# Redesigning a nanobody against the carbon storage regulator

The target was the carbon storage regulator from Gammaproteobacteria: AMSYLVLQRHANEQIVLTANPDVSDEELIRNIRDQGIAVCVTRTGEKTLSLGISAPASMLILRAELLKPYVL

The starting nanobody, numbered sequentially rather than by an antibody scheme: QVQLVETGGGLVQAGGSLRLSCAASGNGIILLVMGWFRQAPGKQRELVAAISLTGTTKYADSVKGRFTISRDNTKGSVYLQMNSLKPEDTAVYYCAADVLDSGGYTKIYWGRGTQVTVSS

Predicted starting complex, target first:
Amino acid sequence: AMSYLVLQRHANEQIVLTANPDVSDEELIRNIRDQGIAVCVTRTGEKTLSLGISAPASMLILRAELLKPYVL
Amino acid sequence: QVQLVETGGGLVQAGGSLRLSCAASGNGIILLVMGWFRQAPGKQRELVAAISLTGTTKYADSVKGRFTISRDNTKGSVYLQMNSLKPEDTAVYYCAADVLDSGGYTKIYWGRGTQVTVSS
Repeated sequence: AMSYLVLQRHANEQIVLTANPDVSDEELIRNIRDQGIAVCVTRTGEKTLSLGISAPASMLILRAELLKPYVL
Repeated sequence: QVQLVETGGGLVQAGGSLRLSCAASGNGIILLVMGWFRQAPGKQRELVAAISLTGTTKYADSVKGRFTISRDNTKGSVYLQMNSLKPEDTAVYYCAADVLDSGGYTKIYWGRGTQVTVSS
């Protein structure tokens, strides 16, 4: 199974792809080998970029600001 | 919906060590950032350490080099190894987590706290 997400980002903003913590390392590796990860620029704006990201369902696709430790 | 349970507090002599543990429970959640805060009597609650899902850490200056935060993503747990403890580390230690739910919203949850007492 695949996940697909379209995200808009500004310069210096990151998207993080990481393992779903509910899956084993073996399943993750197999899914990446079988399905791959694709990133496509879907639209460019004056100050923004839209990215289409396709990844196995065993991965999470997250806006990086959600992972800053000082959010707490 | 989300519960955080701290264990590992207690009484220890100065120079000693303790390890705090916190387990998170809940369905359909992602633990984005987990961390530890502490509050001593008469003082404001302060950040001790935090760790993101991908392992990025932050520490209070007062604990750097002495405390180590780590997490186990498969168990939904966060740990604080506290070495070279000082009386000024005496406080109630609280587990906290920034949790992403299935609807895409985030909320910070807090544990009830565990007492750490460091005697001279």

All structures and binding effects described here were computed, and none was measured in a laboratory.

## Candidate 1: G35H, L53I

Together, G35H and L53I greatly improved predicted binding. In CDR1, G35 had only grazed target L72, whereas histidine packed against target P69 and Y70 and hydrogen-bonded to the Y70 backbone. In CDR2, I53 traded leucine's faint contacts for packing on target P21 and L67.

The pose shifted too: binder L32, R45 and I108 gained target L62, L72 and Y70, respectively, while binder V33 and S52 lost some packing. Histidine plausibly filled space that glycine left empty, though neither replacement was tested alone. This candidate became the incumbent.

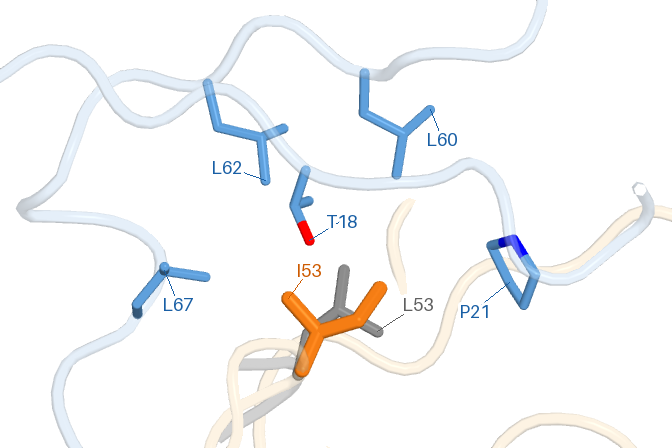
L53I near target T18, P21, L60, L62 and L67, with the old side chain gray, the new one orange and target residues blue. In every panel, a dashed line is a polar contact in that particular model; the text counts only contacts that most of the models share.

## Candidate 2: V33F, D98G, L100V, I108F

Combining V33F, D98G, L100V and I108F sharply reduced predicted binding. Binder V33 had rested on target L67 and binder I108 on target Y70, while D98 and L100 in CDR3 made only marginal contact. The variant could not be placed reliably. The phenylalanines may have crowded sites suited to smaller side chains, and the incumbent stayed.

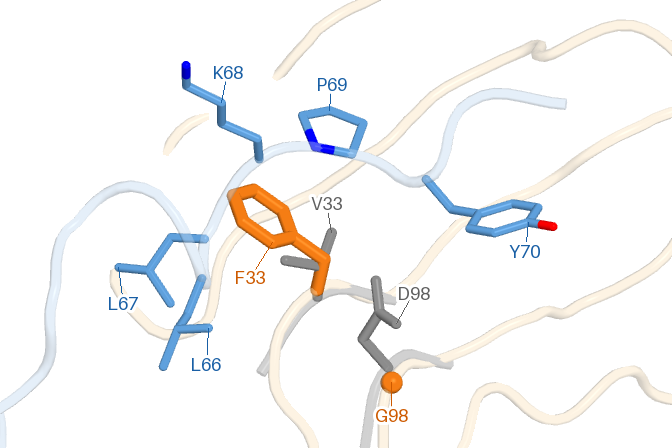
V33F and D98G, overlaid on the incumbent's pose beside target L66 through Y70.

## Candidate 3: L32F, T106M

L32F with T106M was predicted to weaken binding severely. Binder L32 had nestled against target L62, L66 and L67, and binder T106 had brushed L66. No dependable pose emerged. Both replacements added bulk near the same target leucine, perhaps more than would fit, and both were dropped.

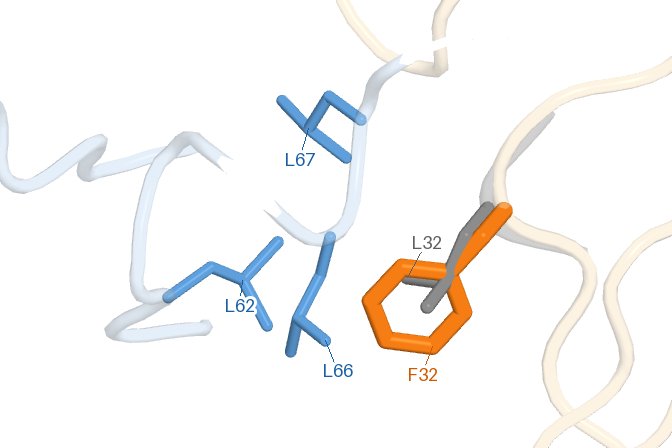
L32F, superimposed on the incumbent's pose near target L62, L66 and L67.

## Candidate 4: I53M, I108V

With I53M and I108V, predicted binding fell steeply. The binder's isoleucines had packed on target P21 and L67 (I53) and Y70 (I108). Methionine is longer and more flexible, and valine is a carbon shorter, but with the variant's placement uncertain, neither could be singled out. The incumbent was kept.

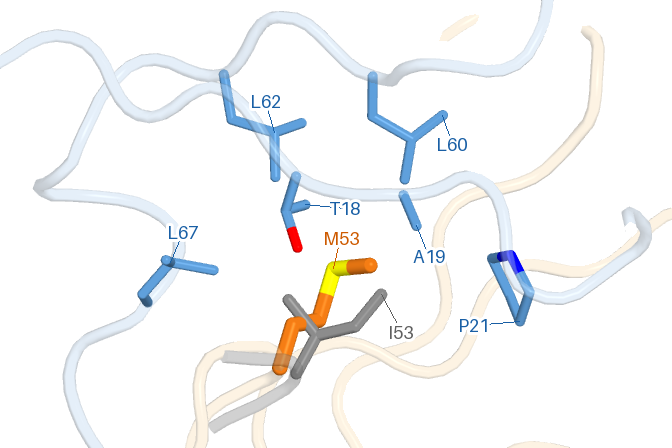
I53M, laid onto the incumbent's pose near target T18, P21, L60, L62 and L67.

## Candidate 5: H35G, I53L, G55R, K58N

The set H35G, I53L, G55R and K58N greatly reduced predicted binding. It reversed candidate 1, put arginine at a CDR2 position with no steady target contact, and shortened binder K58, which had lain against target P69. No convincing complex formed in the model. Giving up histidine's packing and hydrogen bond probably contributed, and nothing was carried forward.

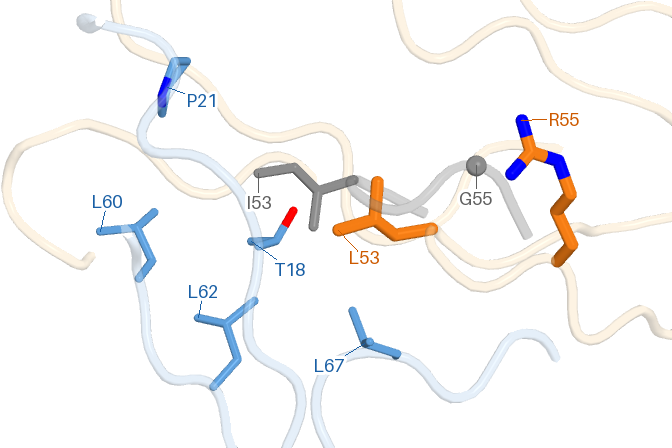
I53L and G55R, shown with target T18, P21, L60, L62 and L67.

## Candidate 6: H35N, I53A, D98E, I108A

H35N, I53A, D98E and I108A also left predicted binding much reduced. Asparagine can hydrogen-bond but lacks the ring that binder H35 laid against target P69 and Y70. The alanines removed most of the side chains that had met target P21, L67 and Y70, while glutamate kept position 98 acidic. Lost packing may explain why no trustworthy pose was found. The incumbent held.

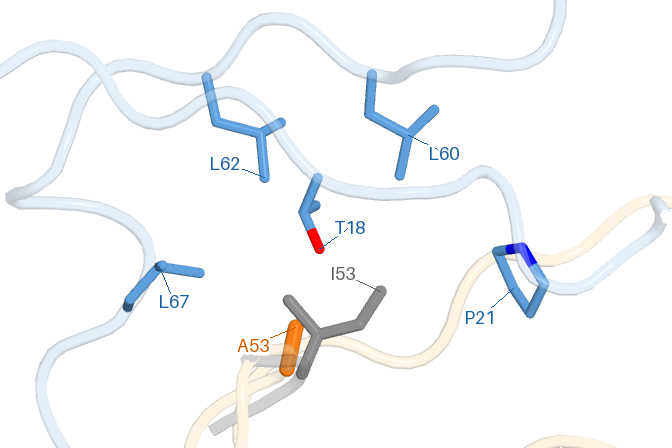
I53A, overlaid on the incumbent's pose near target T18, P21, L60, L62 and L67.

## Candidate 7: S52T, D98R

S52T and D98R were predicted to strengthen binding. In CDR2, S52 had scarcely reached target L67, and threonine, with its extra methyl group, packed against it. In CDR3, D98 had only skimmed target K68 and Y70. Arginine instead packed on target L66 and hydrogen-bonded to the backbones of L66 and K68.

Backbone carbonyls near the end of a helix are good partners for arginine's long, hydrogen-donating side chain, which may explain the fit. Both replacements entered the new incumbent.

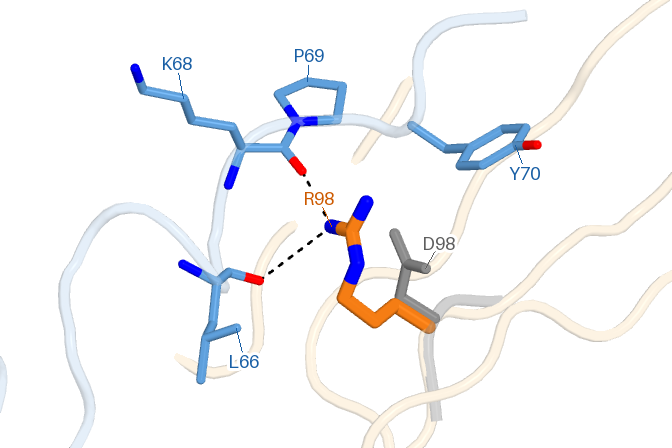
D98R beside target L66, K68, P69 and Y70.

## Candidate 8: L32I, I53V, K58N, T106S

Predicted binding improved with L32I, I53V, K58N and T106S. Binder I32 kept target L62 and L66 but let go of L67. Binder V53 retained target P21 and added L60, while N58 and S106 preserved their predecessors' contacts with target P69 and L66.

Elsewhere in CDR3, L100 settled onto target L62, and the backbones of G103 and G104 hydrogen-bonded to target R63. The slightly more compact side chains may have let that loop sit closer. All four replacements were carried into the new incumbent.

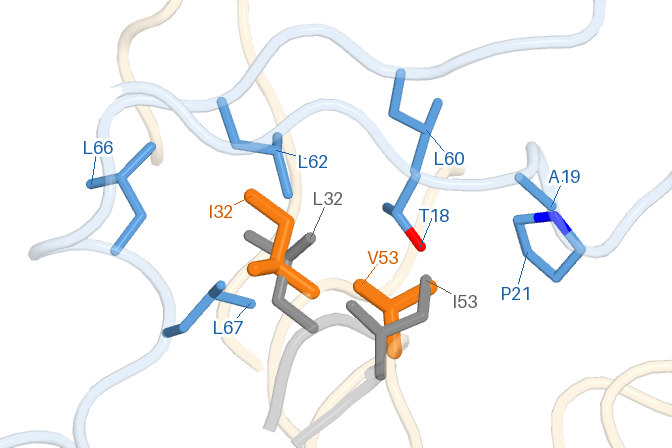
I53V and L32I among target T18, P21, L60, L62, L66 and L67.

## Candidate 9: I30L, I32Y, L100G, I108P

A large reduction in predicted binding followed I30L, I32Y, L100G and I108P. The original binder residues had covered target L60, L62, L66 and Y70. Tyrosine brought a bulky ring, glycine removed a side chain, and proline constrained the CDR3 backbone. Any of these could have contributed to the lack of a credible pose, and the incumbent remained.

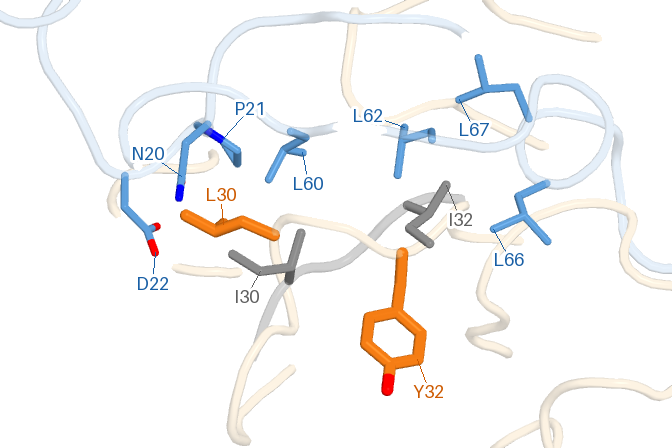
I32Y and I30L, superimposed on the incumbent's pose near target P21, L60, L62, L66 and L67.

## Candidate 10: T52V, S106P

The pair T52V and S106P was predicted to weaken binding substantially. Binder V52 still packed on target L67, and P106 on target L66. The losses lay elsewhere: binder I32, N73 and L100 came away from target L66, P21 and L62, respectively, although binder I30 gained P21. Proline may have reshaped CDR3, or threonine's hydroxyl may have mattered. Neither replacement was kept.

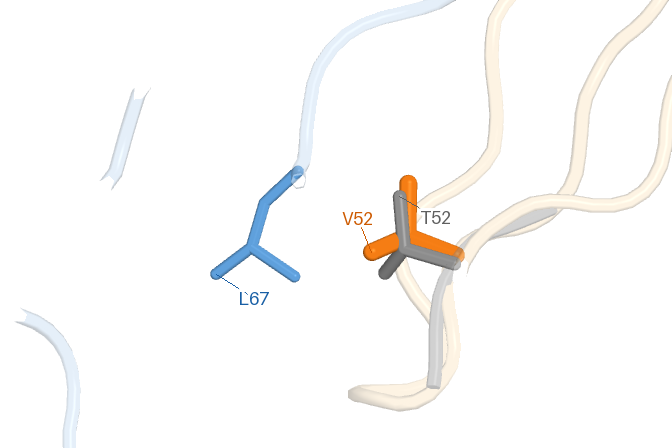
T52V next to target L67.

## Candidate 11: I29L, Y105P

I29L plus Y105P markedly reduced predicted binding. Binder position 29 only grazed target D22 with either side chain. Binder Y105, however, had packed on target R63, and proline found no steady partner. The hydrogen bonds from binder G103 and G104 to R63 also vanished, as did binder R98's packing on target L66. This pattern suggested a disturbed CDR3, and the incumbent stood.

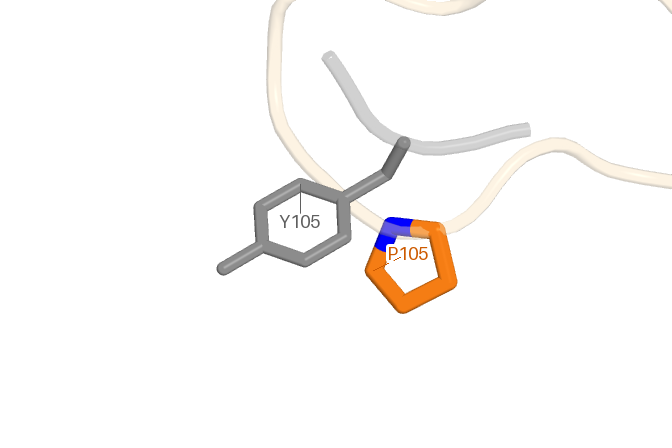
Y105P, with the incumbent laid onto the new pose and no target residue close enough to draw.

## Candidate 12: I29V, R98E

I29V and R98E reduced predicted binding. Binder V29 lost the faint touch on target D22. Binder E98 packed on target Y70 but gave up arginine's packing on L66 and its hydrogen bonds to the L66 and K68 backbones. A charged glutamate cannot donate to carbonyls, making that the likelier cause. The incumbent kept R98.

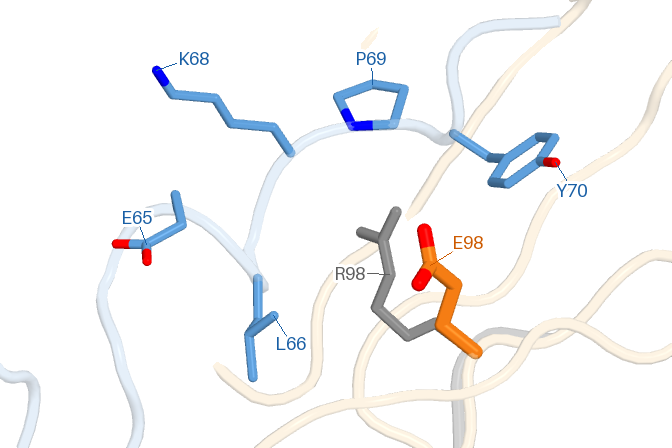
R98E alongside target E65, L66, K68, P69 and Y70.

## Candidate 13: I32W, L100V

For I32W with L100V, predicted binding was far weaker. Binder I32 and L100 had shared target L62, with I32 also touching L66, and the variant had no well-defined pose. Every aromatic tried at position 32 had now fared badly, suggesting limited room, though each came with other replacements. The incumbent was unchanged.

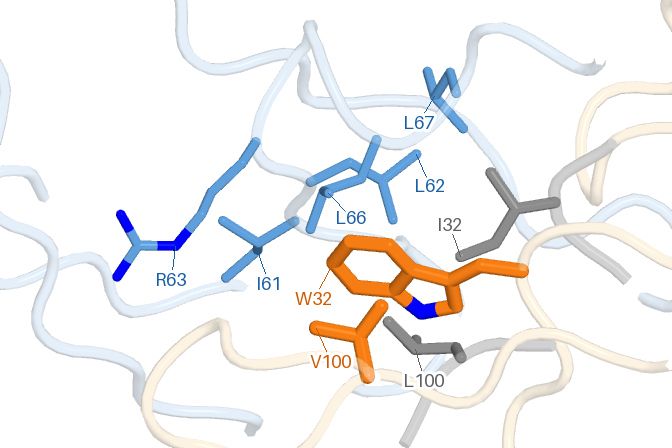
I32W and L100V near target L62, R63, L66 and L67.

## Candidate 14: I30L, G103P

Introducing I30L and G103P was predicted to weaken binding. Binder I30 had packed on target L60, but leucine merely brushed N20, D22 and L60. Binder P103, which has no backbone NH and little conformational freedom, lost glycine's hydrogen bond to target R63 and only skimmed target L5. Binder R98 also lost its hydrogen bonds and Y105 its packing, so the disturbance seemed to spread along CDR3. Both replacements were discarded.

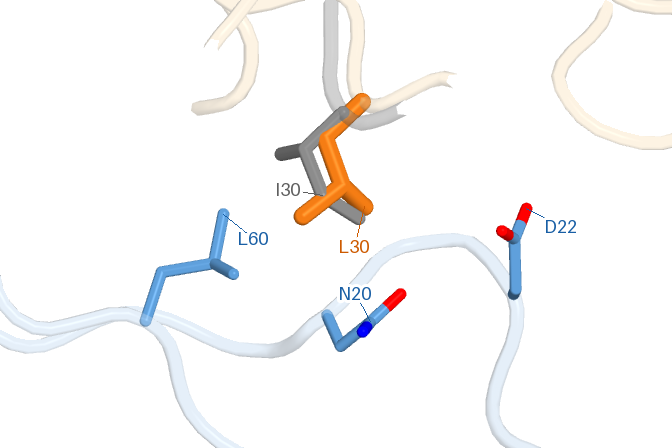
I30L beside target N20, D22 and L60.

## Candidate 15: V33S, G103K

V33S together with G103K reduced predicted binding considerably. Binder K103 kept the backbone hydrogen bond to target R63. The small, polar S33, though, gave up valine's packing on target L67 and hardly reached L66.

Binder H35 switched its hydrogen bond from target Y70 to P69, and both H35 and binder F37 stopped packing on Y70. New packing on target L67 and L72 apparently did not compensate. Valine may have helped hold the interface in register, and the incumbent retained it.

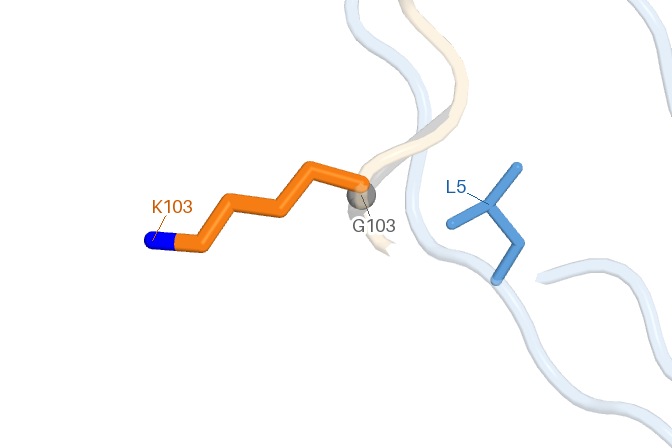
G103K near target L5.

## Candidate 16: I32L, I108V

Predicted binding was reduced by I32L and I108V. Binder L32 still packed on target L62 and L66, and V108 on target Y70, so the contacts did not explain the decline. The incumbent kept both isoleucines.

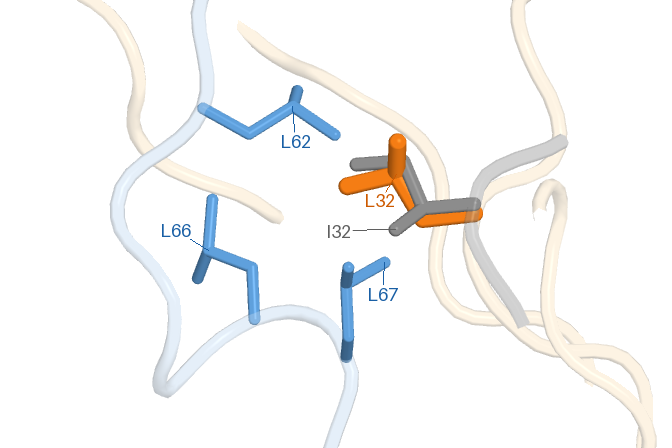
I32L against target L62, L66 and L67.

## Candidate 17: I30P, R98L

I30P and R98L were predicted to weaken binding greatly. Proline replaced the CDR1 residue that had rested on target L60, and leucine could not reproduce binder R98's side-chain hydrogen bonds to target L66 and K68. The model gave no reliable placement, and neither replacement was adopted.

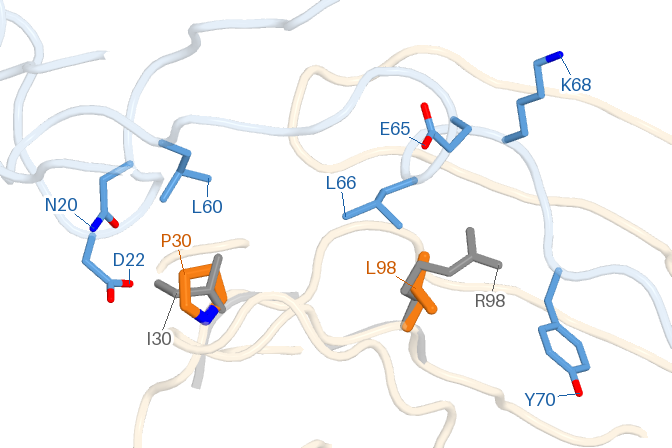
R98L and I30P, laid onto the incumbent's pose near target D22, L60, L66, K68 and Y70.

## The resulting design

Candidate 8 was the best overall, carrying L32I, G35H, S52T, L53V, K58N, D98R and T106S. Its predicted binding was greatly improved over the start, and its interface was modelled with confidence.

Its sequence: QVQLVETGGGLVQAGGSLRLSCAASGNGIILIVMHWFRQAPGKQRELVAAITVTGTTNYADSVKGRFTISRDNTKGSVYLQMNSLKPEDTAVYYCAARVLDSGGYSKIYWGRGTQVTVSS

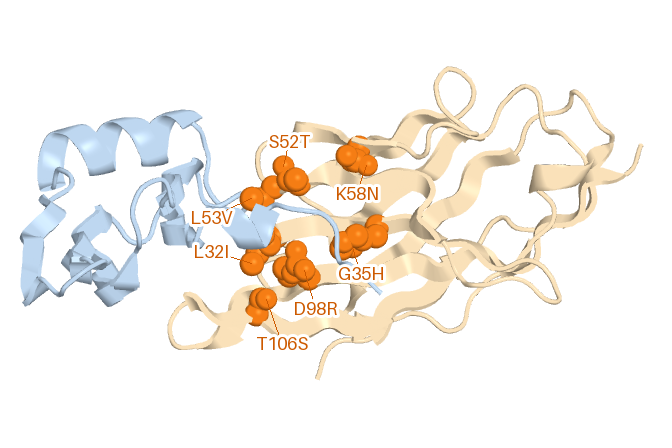
The final complex, with the target pale blue, the binder pale orange and side chains that differ from the start as orange spheres.

## What this target wants

Because replacements always came in groups, preferences at single positions are inferences. Over target P21, L60, L62, L66 and L67, the predictions favored compact, mostly aliphatic binder side chains: I30, I32, V33, T52, V53 and L100.

At the target's P69–L72 loop, they favored binder H35, which combined ring packing with a backbone hydrogen bond, supported by I108 and framework residues F37, R45, L47 and W110. In CDR3, they favored the long donor R98 for the target L66 and K68 backbones, and a G103–G104–Y105 stretch able to engage target R63.

The predictions argued against aromatics at binder positions 32 and 33, serine at 33, acidic or purely hydrophobic residues at 98, smaller side chains at 35, 100 and 108, and prolines at position 30 or in the contacting stretch of CDR3.